Nanobody substitutions against an F420-dependent oxidoreductase

The target was a TIGR03618 family F420-dependent PPOX class oxidoreductase from an Actinomycetes bacterium: MNHLDAIDPELFNNPFATLTTLGAGGDPQMTAVWFRVEDGKILISATARRRKVKNLMADPRCSLFIFHPTTGDYCVELRGTAQVVDDADYAIADLISPRYNADFRGFDSPTDRRMGIIVTPERVIVTDVRAH

The starting binder was a 119-residue nanobody: QVQLAETGGGLVQPGGARTLSCAASESISIFEFVGWYRQAPGKPRELVAEIYSDGEINYGDSLKGRFTISRDNAANTVNLQMNNLAPEDTALYYCNAFSENSPPEQKYWGQGTQVTVSS

A model of the two together, with the target as the first chain:
């Protein structure tokens, strides 16, 4: 089942999503992220020392929130789980970066470890007030 | 535009102590973490210590507990207390910070402050 099929595909033209992860004791953290939709999943790139990566390695539950890029009347929350994988060869990063005209290698110093975050949506909440 | 400024470097005798300070042009609360790095002549840059916004601290393994990082909210600085300094600690020390909410990962570096331990 591709949970994303219920979503207006123009939603994903928004260059940013808000990722919520859970820290110790369930403490929520929200950050803006670049993302890519790939085969019904959401790909995100971050380095290993970032709090969102540490959070997801300890507790894979997460949520992504996206507004439609041209109307505030349509938005989506994607609830699911994330898998964190080593991305030393930048394979996941290279799928994401072209939309942003960027190269993650240019952001990283030698002490950084690039990771891929692969979000599997499990529940989609669409808010659509445009029909009225 | 965030700016980081390191102070506290200089010449120190072996066995001595020194405190480095990293001041930011913005509140240090906007950073997910702030850290100190160093680069000795002929060596790669290495992590000395970092402190997260929630207070979690990590130290570089080579430092054997001689260094302490702390946040001073009143001064808006992140400080590195260095004890029992040895010639091997001679390096250019850099402050580094990551913005908590900036995609892509926005990081900032200071210009560095030299610590020289006389041999």

The site centred on a basic stretch of the target, where Arg49 and Arg50 lay in a loop and Arg51, Lys52 and Lys54 in a helix. Acidic residues from all three binder CDRs faced it. CDR3 also reached a nonpolar patch of target Phe16, Ala32, Trp34 and Phe107, and a loop carrying target Asp108 and Asp112. Numbering runs sequentially along each chain, without an antibody scheme. All structures and binding changes were computed, not measured.

The first step, Y52R in CDR2, ranked worse than the starting design, which served as the initial reference. Binder Tyr52 had hydrogen-bonded to target Lys54 and the backbone of target Arg49. The variant could not be placed reliably, so repulsion from the basic stretch was only a plausible explanation.

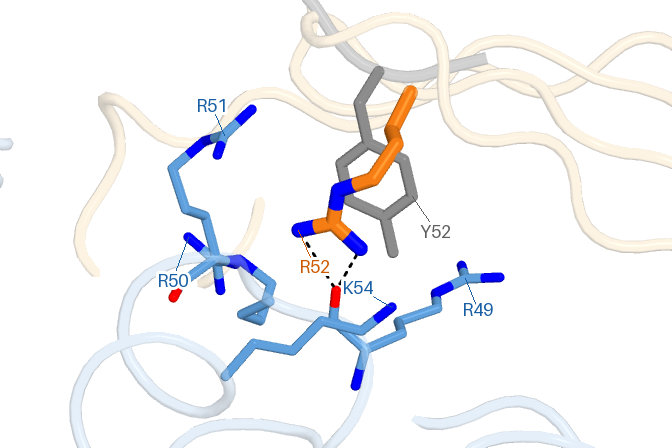
Y52R near target Arg49, Arg50, Arg51 and Lys54, with the old side chain gray, the new one orange and target residues blue. These views use one predicted model apiece and draw its polar contacts as dashes; the discussion ignores those that don't recur across predictions.

E56S, also in CDR2, ranked worse. The glutamate had formed salt bridges with target Arg51 and Lys54, which a short, neutral serine could not replace. That probably explained the decline, although the new pose was uncertain.

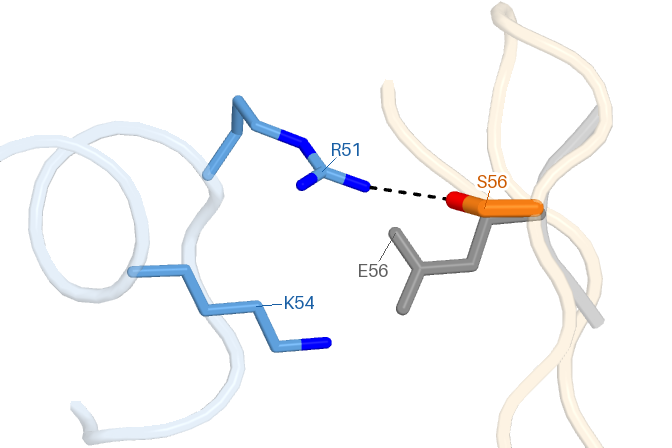
E56S with target Arg51 and Lys54.

N58S left the ranking about where it was and was not kept. Both asparagine and serine only grazed target Lys54, suggesting that this CDR2 position contributed little.

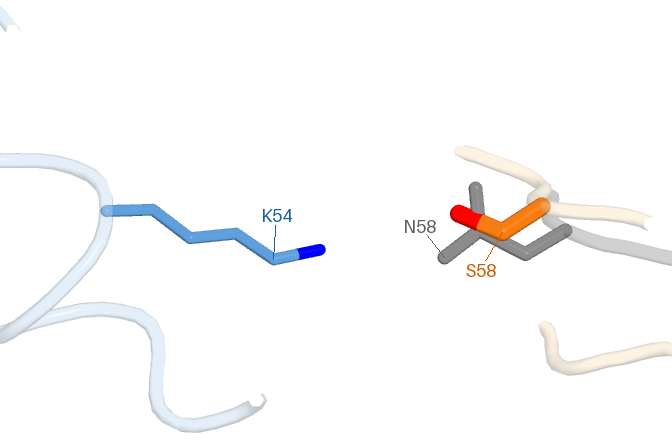
N58S beside target Lys54.

With P103W in CDR3, the design ranked level with the reference, so proline stayed. Tryptophan rested against target Phe16, Ala32 and Trp34 just as proline had, and its much larger ring found no additional partners.

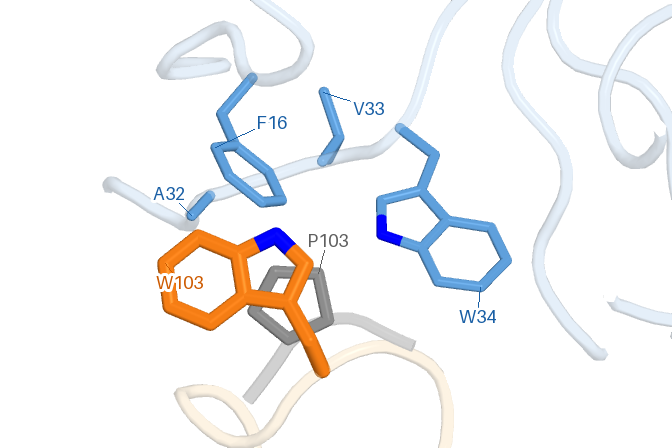
P103W with target Phe16, Ala32, Val33 and Trp34.

F98D in CDR3 ranked better and became the reference. Phenylalanine had lain against target Arg50, whereas aspartate formed a salt bridge with it. Elsewhere, the binder's Ser99 backbone gained a hydrogen bond to that arginine, binder Tyr52 packed against target Lys54, and binder Lys107 paired with target Asp108. These gains apparently outweighed having the new carboxylate close to target Asp112.

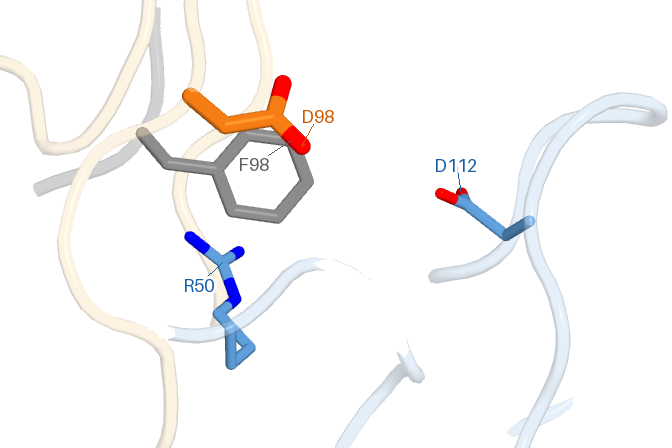
F98D with target Arg50 and Asp112.

Removing a CDR2 hydroxyl through Y52F gave a design that ranked worse. Phenylalanine packed against target Arg49 and Lys54 but lacked tyrosine's hydrogen bonds to them, suggesting that the ring alone was not enough. Other contacts moved too, with binder Glu32 switching its salt bridge from target Arg50 to Arg51.

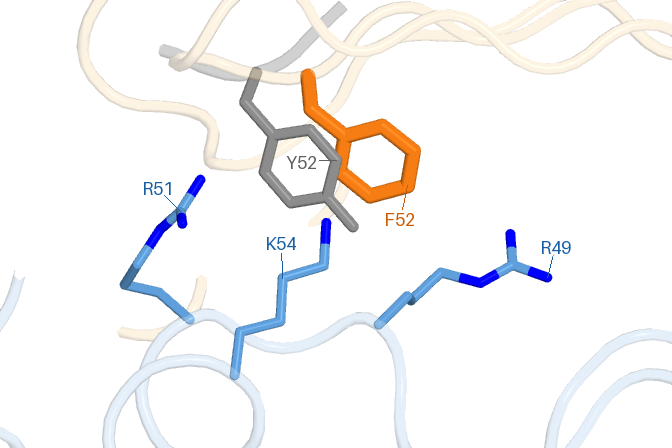
Y52F among target Arg49, Arg51 and Lys54.

The next step combined E50I in CDR2 with D98G in CDR3 and ranked far worse. Binder Glu50 and Asp98 had formed salt bridges with target Arg49 and Arg50, respectively. Losing both acids probably left those arginines poorly matched, but no dependable pose emerged, and the effects of the two substitutions could not be separated.

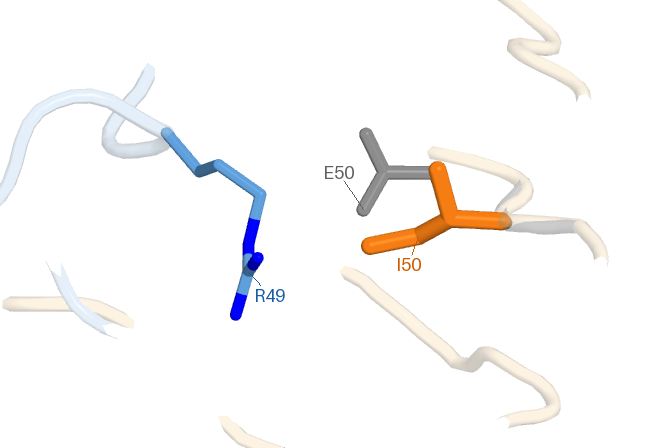
E50I near target Arg49, with the variant laid onto the earlier design's pose.

Together, N101G and K107Q in CDR3 ranked better, and both were carried forward. Binder position 101 made only glancing contact before and after. Binder Lys107 had paired with target Asp108 and Asp112 but also sat near the positive target Arg114. Glutamine hydrogen-bonded to target Asp112, perhaps keeping a useful link without the repulsion. Binder Glu100 also gained hydrogen bonds to target Gln29 and the Arg51 backbone, while binder Glu32 moved its salt bridge from target Arg50 to Arg51. This step alone could not assign the credit.

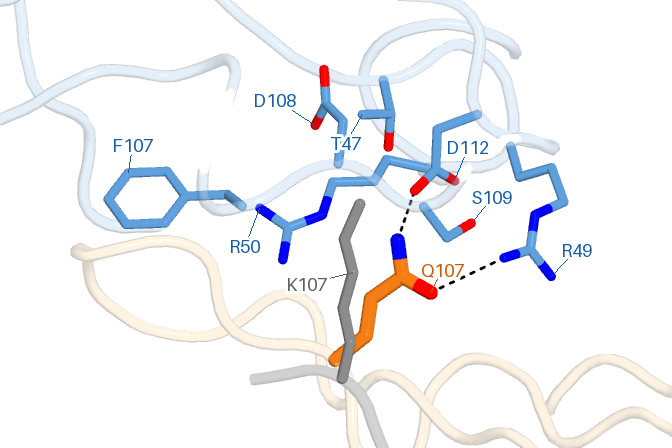
K107Q with nearby target residues, including Arg49, Phe107, Asp108 and Asp112.

P104L ranked worse than this new reference. The CDR3 proline had touched both target Trp34 and Phe107, while leucine kept only Trp34. Proline's compact ring may have fitted the two aromatics better, or held the loop in a shape that reached both.

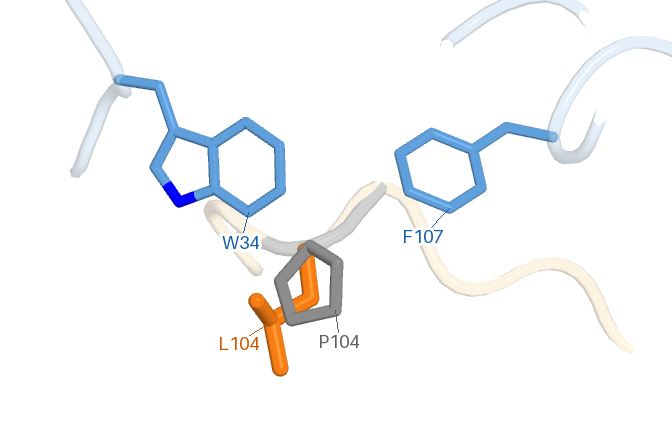
P104L with target Trp34 and Phe107.

F33R in CDR1 ranked far better and was adopted. Arginine lay against target Arg49 as phenylalanine had, now bringing like charges together, so the direct contact did not explain the gain. The surroundings changed, however. Target Arg49 lost its contacts with binder Tyr37 and Glu50 and formed a salt bridge with binder Asp98, which then engaged both target Arg49 and Arg50. Binder Tyr52 also gained packing against target Arg51. The benefit may have come from this rearrangement.

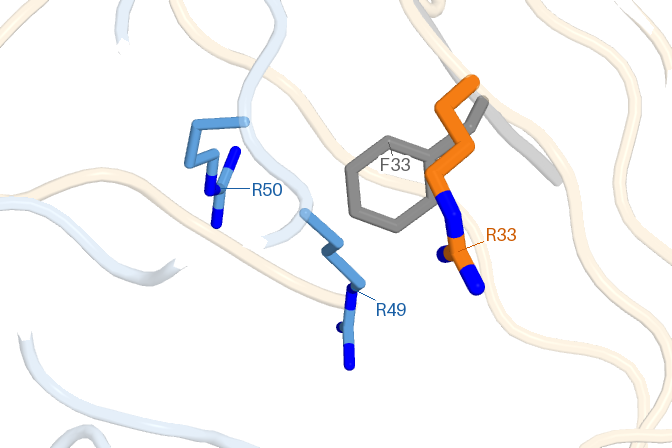
F33R beside target Arg49 and Arg50.

The Y52I variant ranked far worse. Binder Tyr52 had hydrogen-bonded to the target's Arg49 backbone and leaned on its Arg51 and Lys54, whereas the shorter, branched isoleucine held no lasting contact. Binder Glu32 also lost its hold on target Arg51. Taken with the arginine and phenylalanine results, this suggested that both the ring and the hydroxyl mattered.

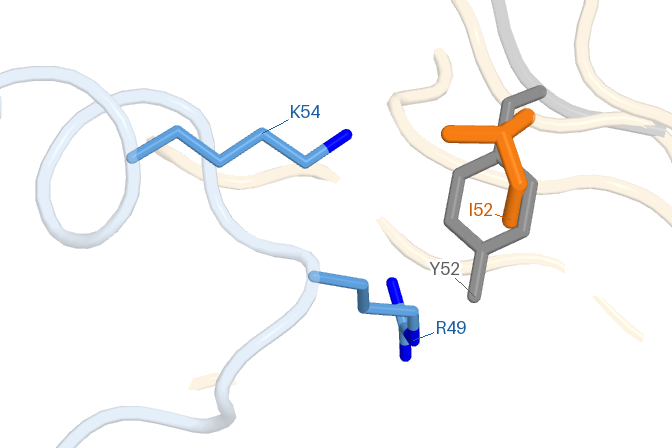
Y52I near target Arg49 and Lys54, with the old binder laid onto the new pose.

Pairing E100A with E105D in CDR3 made little difference to the ranking, and neither was kept. Alanine gave up binder Glu100's contacts with target Gln29, Arg50, Arg51 and Lys52. The shorter acid at binder position 105 no longer touched target Ala46 but preserved the salt bridges to target Arg50 and Lys52. Binder Glu32 picked up bonds to target Gln29, Arg50 and the Arg51 backbone, which may have compensated.

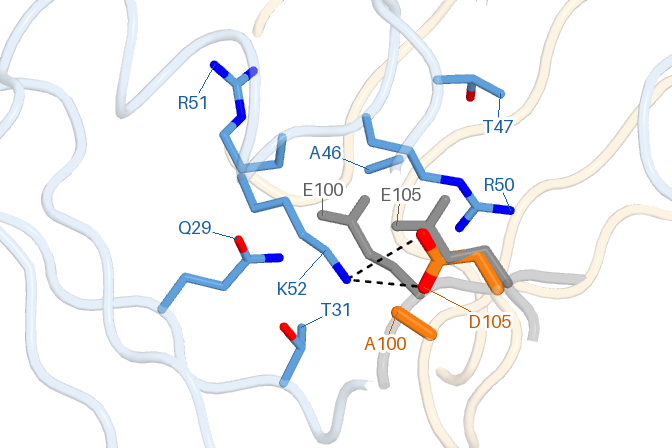
E105D and E100A with target residues including Gln29, Ala46, Arg50, Arg51 and Lys52.

G101S and P104I, made together in CDR3, ranked worse. Serine retained the backbone-to-backbone hydrogen bond that glycine by then made with target Ala32. Isoleucine, like leucine before it, touched target Trp34 but lost target Phe107. The repeated loss pointed toward binder position 104, though an effect of the serine could not be excluded.

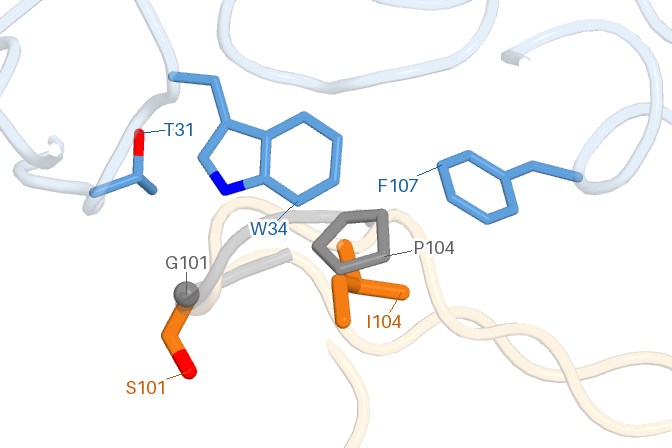
P104I and G101S with target Thr31, Trp34 and Phe107.

A worse ranking followed P103D. In the reference, this CDR3 proline covered target Phe16, Ala32, Val33 and Trp34. Aspartate added hydrogen bonds to the target backbone at Ala32 and Trp34 but stopped packing against Phe16 and Ala32. Those bonds probably did not repay the cost of putting a charge on a nonpolar surface.

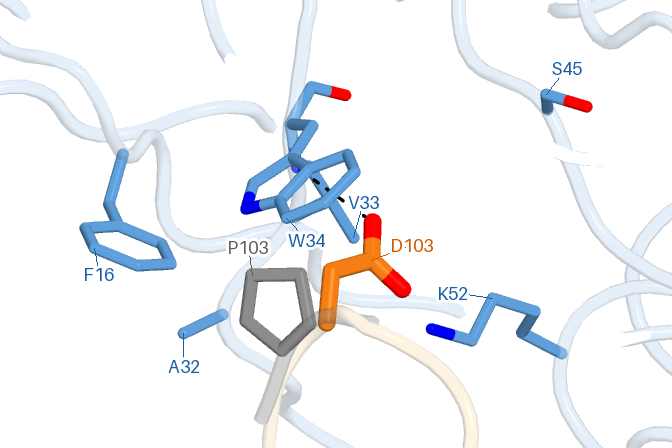
P103D with target residues including Phe16, Ala32, Val33 and Trp34.

G101N, which restored the original CDR3 residue, ranked about the same, and glycine remained. Either residue made the main-chain hydrogen bond with target Ala32, a contact that needed no particular side chain. This suggested that K107Q had driven the earlier paired gain, although the reference had since acquired F33R.

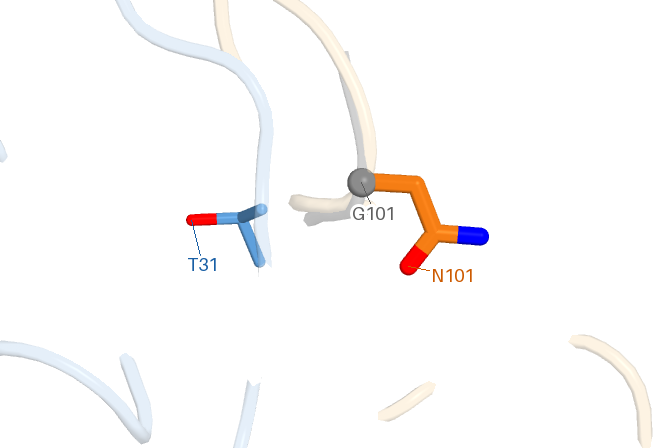
G101N beside target Thr31.

The design carrying P103F ranked worse. Phenylalanine kept the packing against target Phe16, Ala32 and Trp34 but lost Val33, and binder Gly101 lost its backbone bond to target Ala32. Bulk alone was an unlikely cause, since tryptophan had been tolerated in the starting design. The substitution may instead have disturbed a closer loop fit that the starting design had lacked.

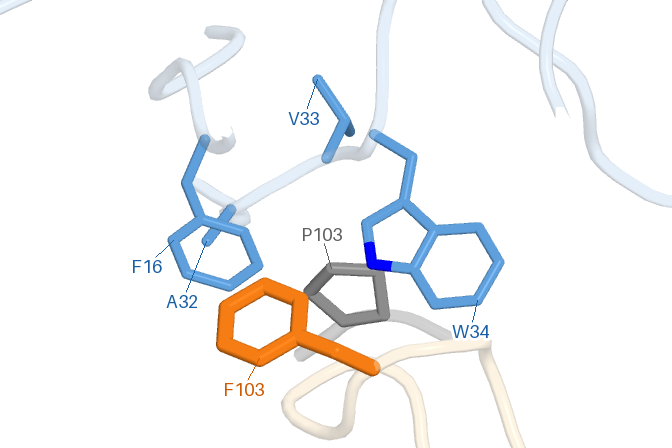
P103F among target Phe16, Ala32, Val33 and Trp34.

D98W with P103L, both in CDR3, ranked far worse. Tryptophan lay against target Arg49 and Arg50 without aspartate's salt bridges, while leucine kept all of proline's packing partners. Target Arg49 returned to binder Glu50 and lost contact with binder Arg33. The missing acid was the likelier cause, but neither substitution was tried alone.

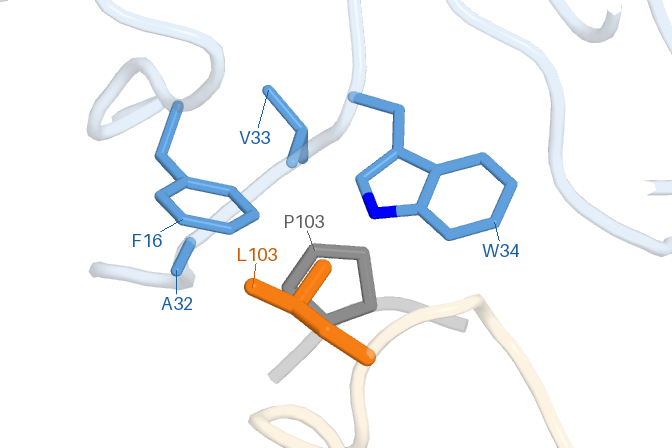
P103L with target Phe16, Ala32, Val33 and Trp34.

The best design carried F33R, F98D, N101G and K107Q, ranked far better than the start, and had a confidently predicted interface: QVQLAETGGGLVQPGGARTLSCAASESISIFERVGWYRQAPGKPRELVAEIYSDGEINYGDSLKGRFTISRDNAANTVNLQMNNLAPEDTALYYCNADSEGSPPEQQYWGQGTQVTVSS

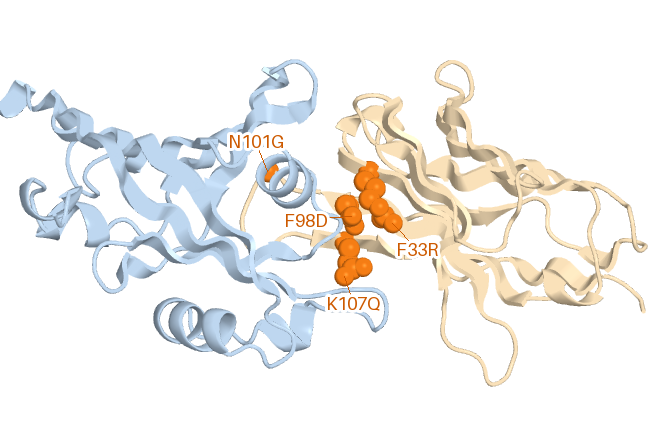
The final complex, with the target pale blue, the binder pale orange and side chains that differ from the start as orange spheres.

Overall, the predictions favored a binder that met the target's basic stretch with well-placed acids. Binder Asp98 paired with target Arg49 and Arg50, and binder Glu56 with target Arg51 and Lys54, supported by acids at binder positions 32, 54 and 105. Binder position 52 was best as tyrosine, which both packed against the helix and hydrogen-bonded to the target backbone. Simple charge matching was an incomplete guide, since the predictions preferred binder Arg33 beside target Arg49 and, less certainly, neutral binder Gln107 beside target Asp112.

On the nonpolar patch, nothing tried outranked binder Pro103 and Pro104, the latter reaching both target Trp34 and Phe107. Binder positions 58 and 101 tolerated modest changes, as did 100 and 105 when changed together. For predicted binding, the things to avoid in the binder were removing the acids at 56 or 98, replacing Tyr52, putting aspartate or phenylalanine at 103, and exchanging Pro104 for a branched aliphatic side chain.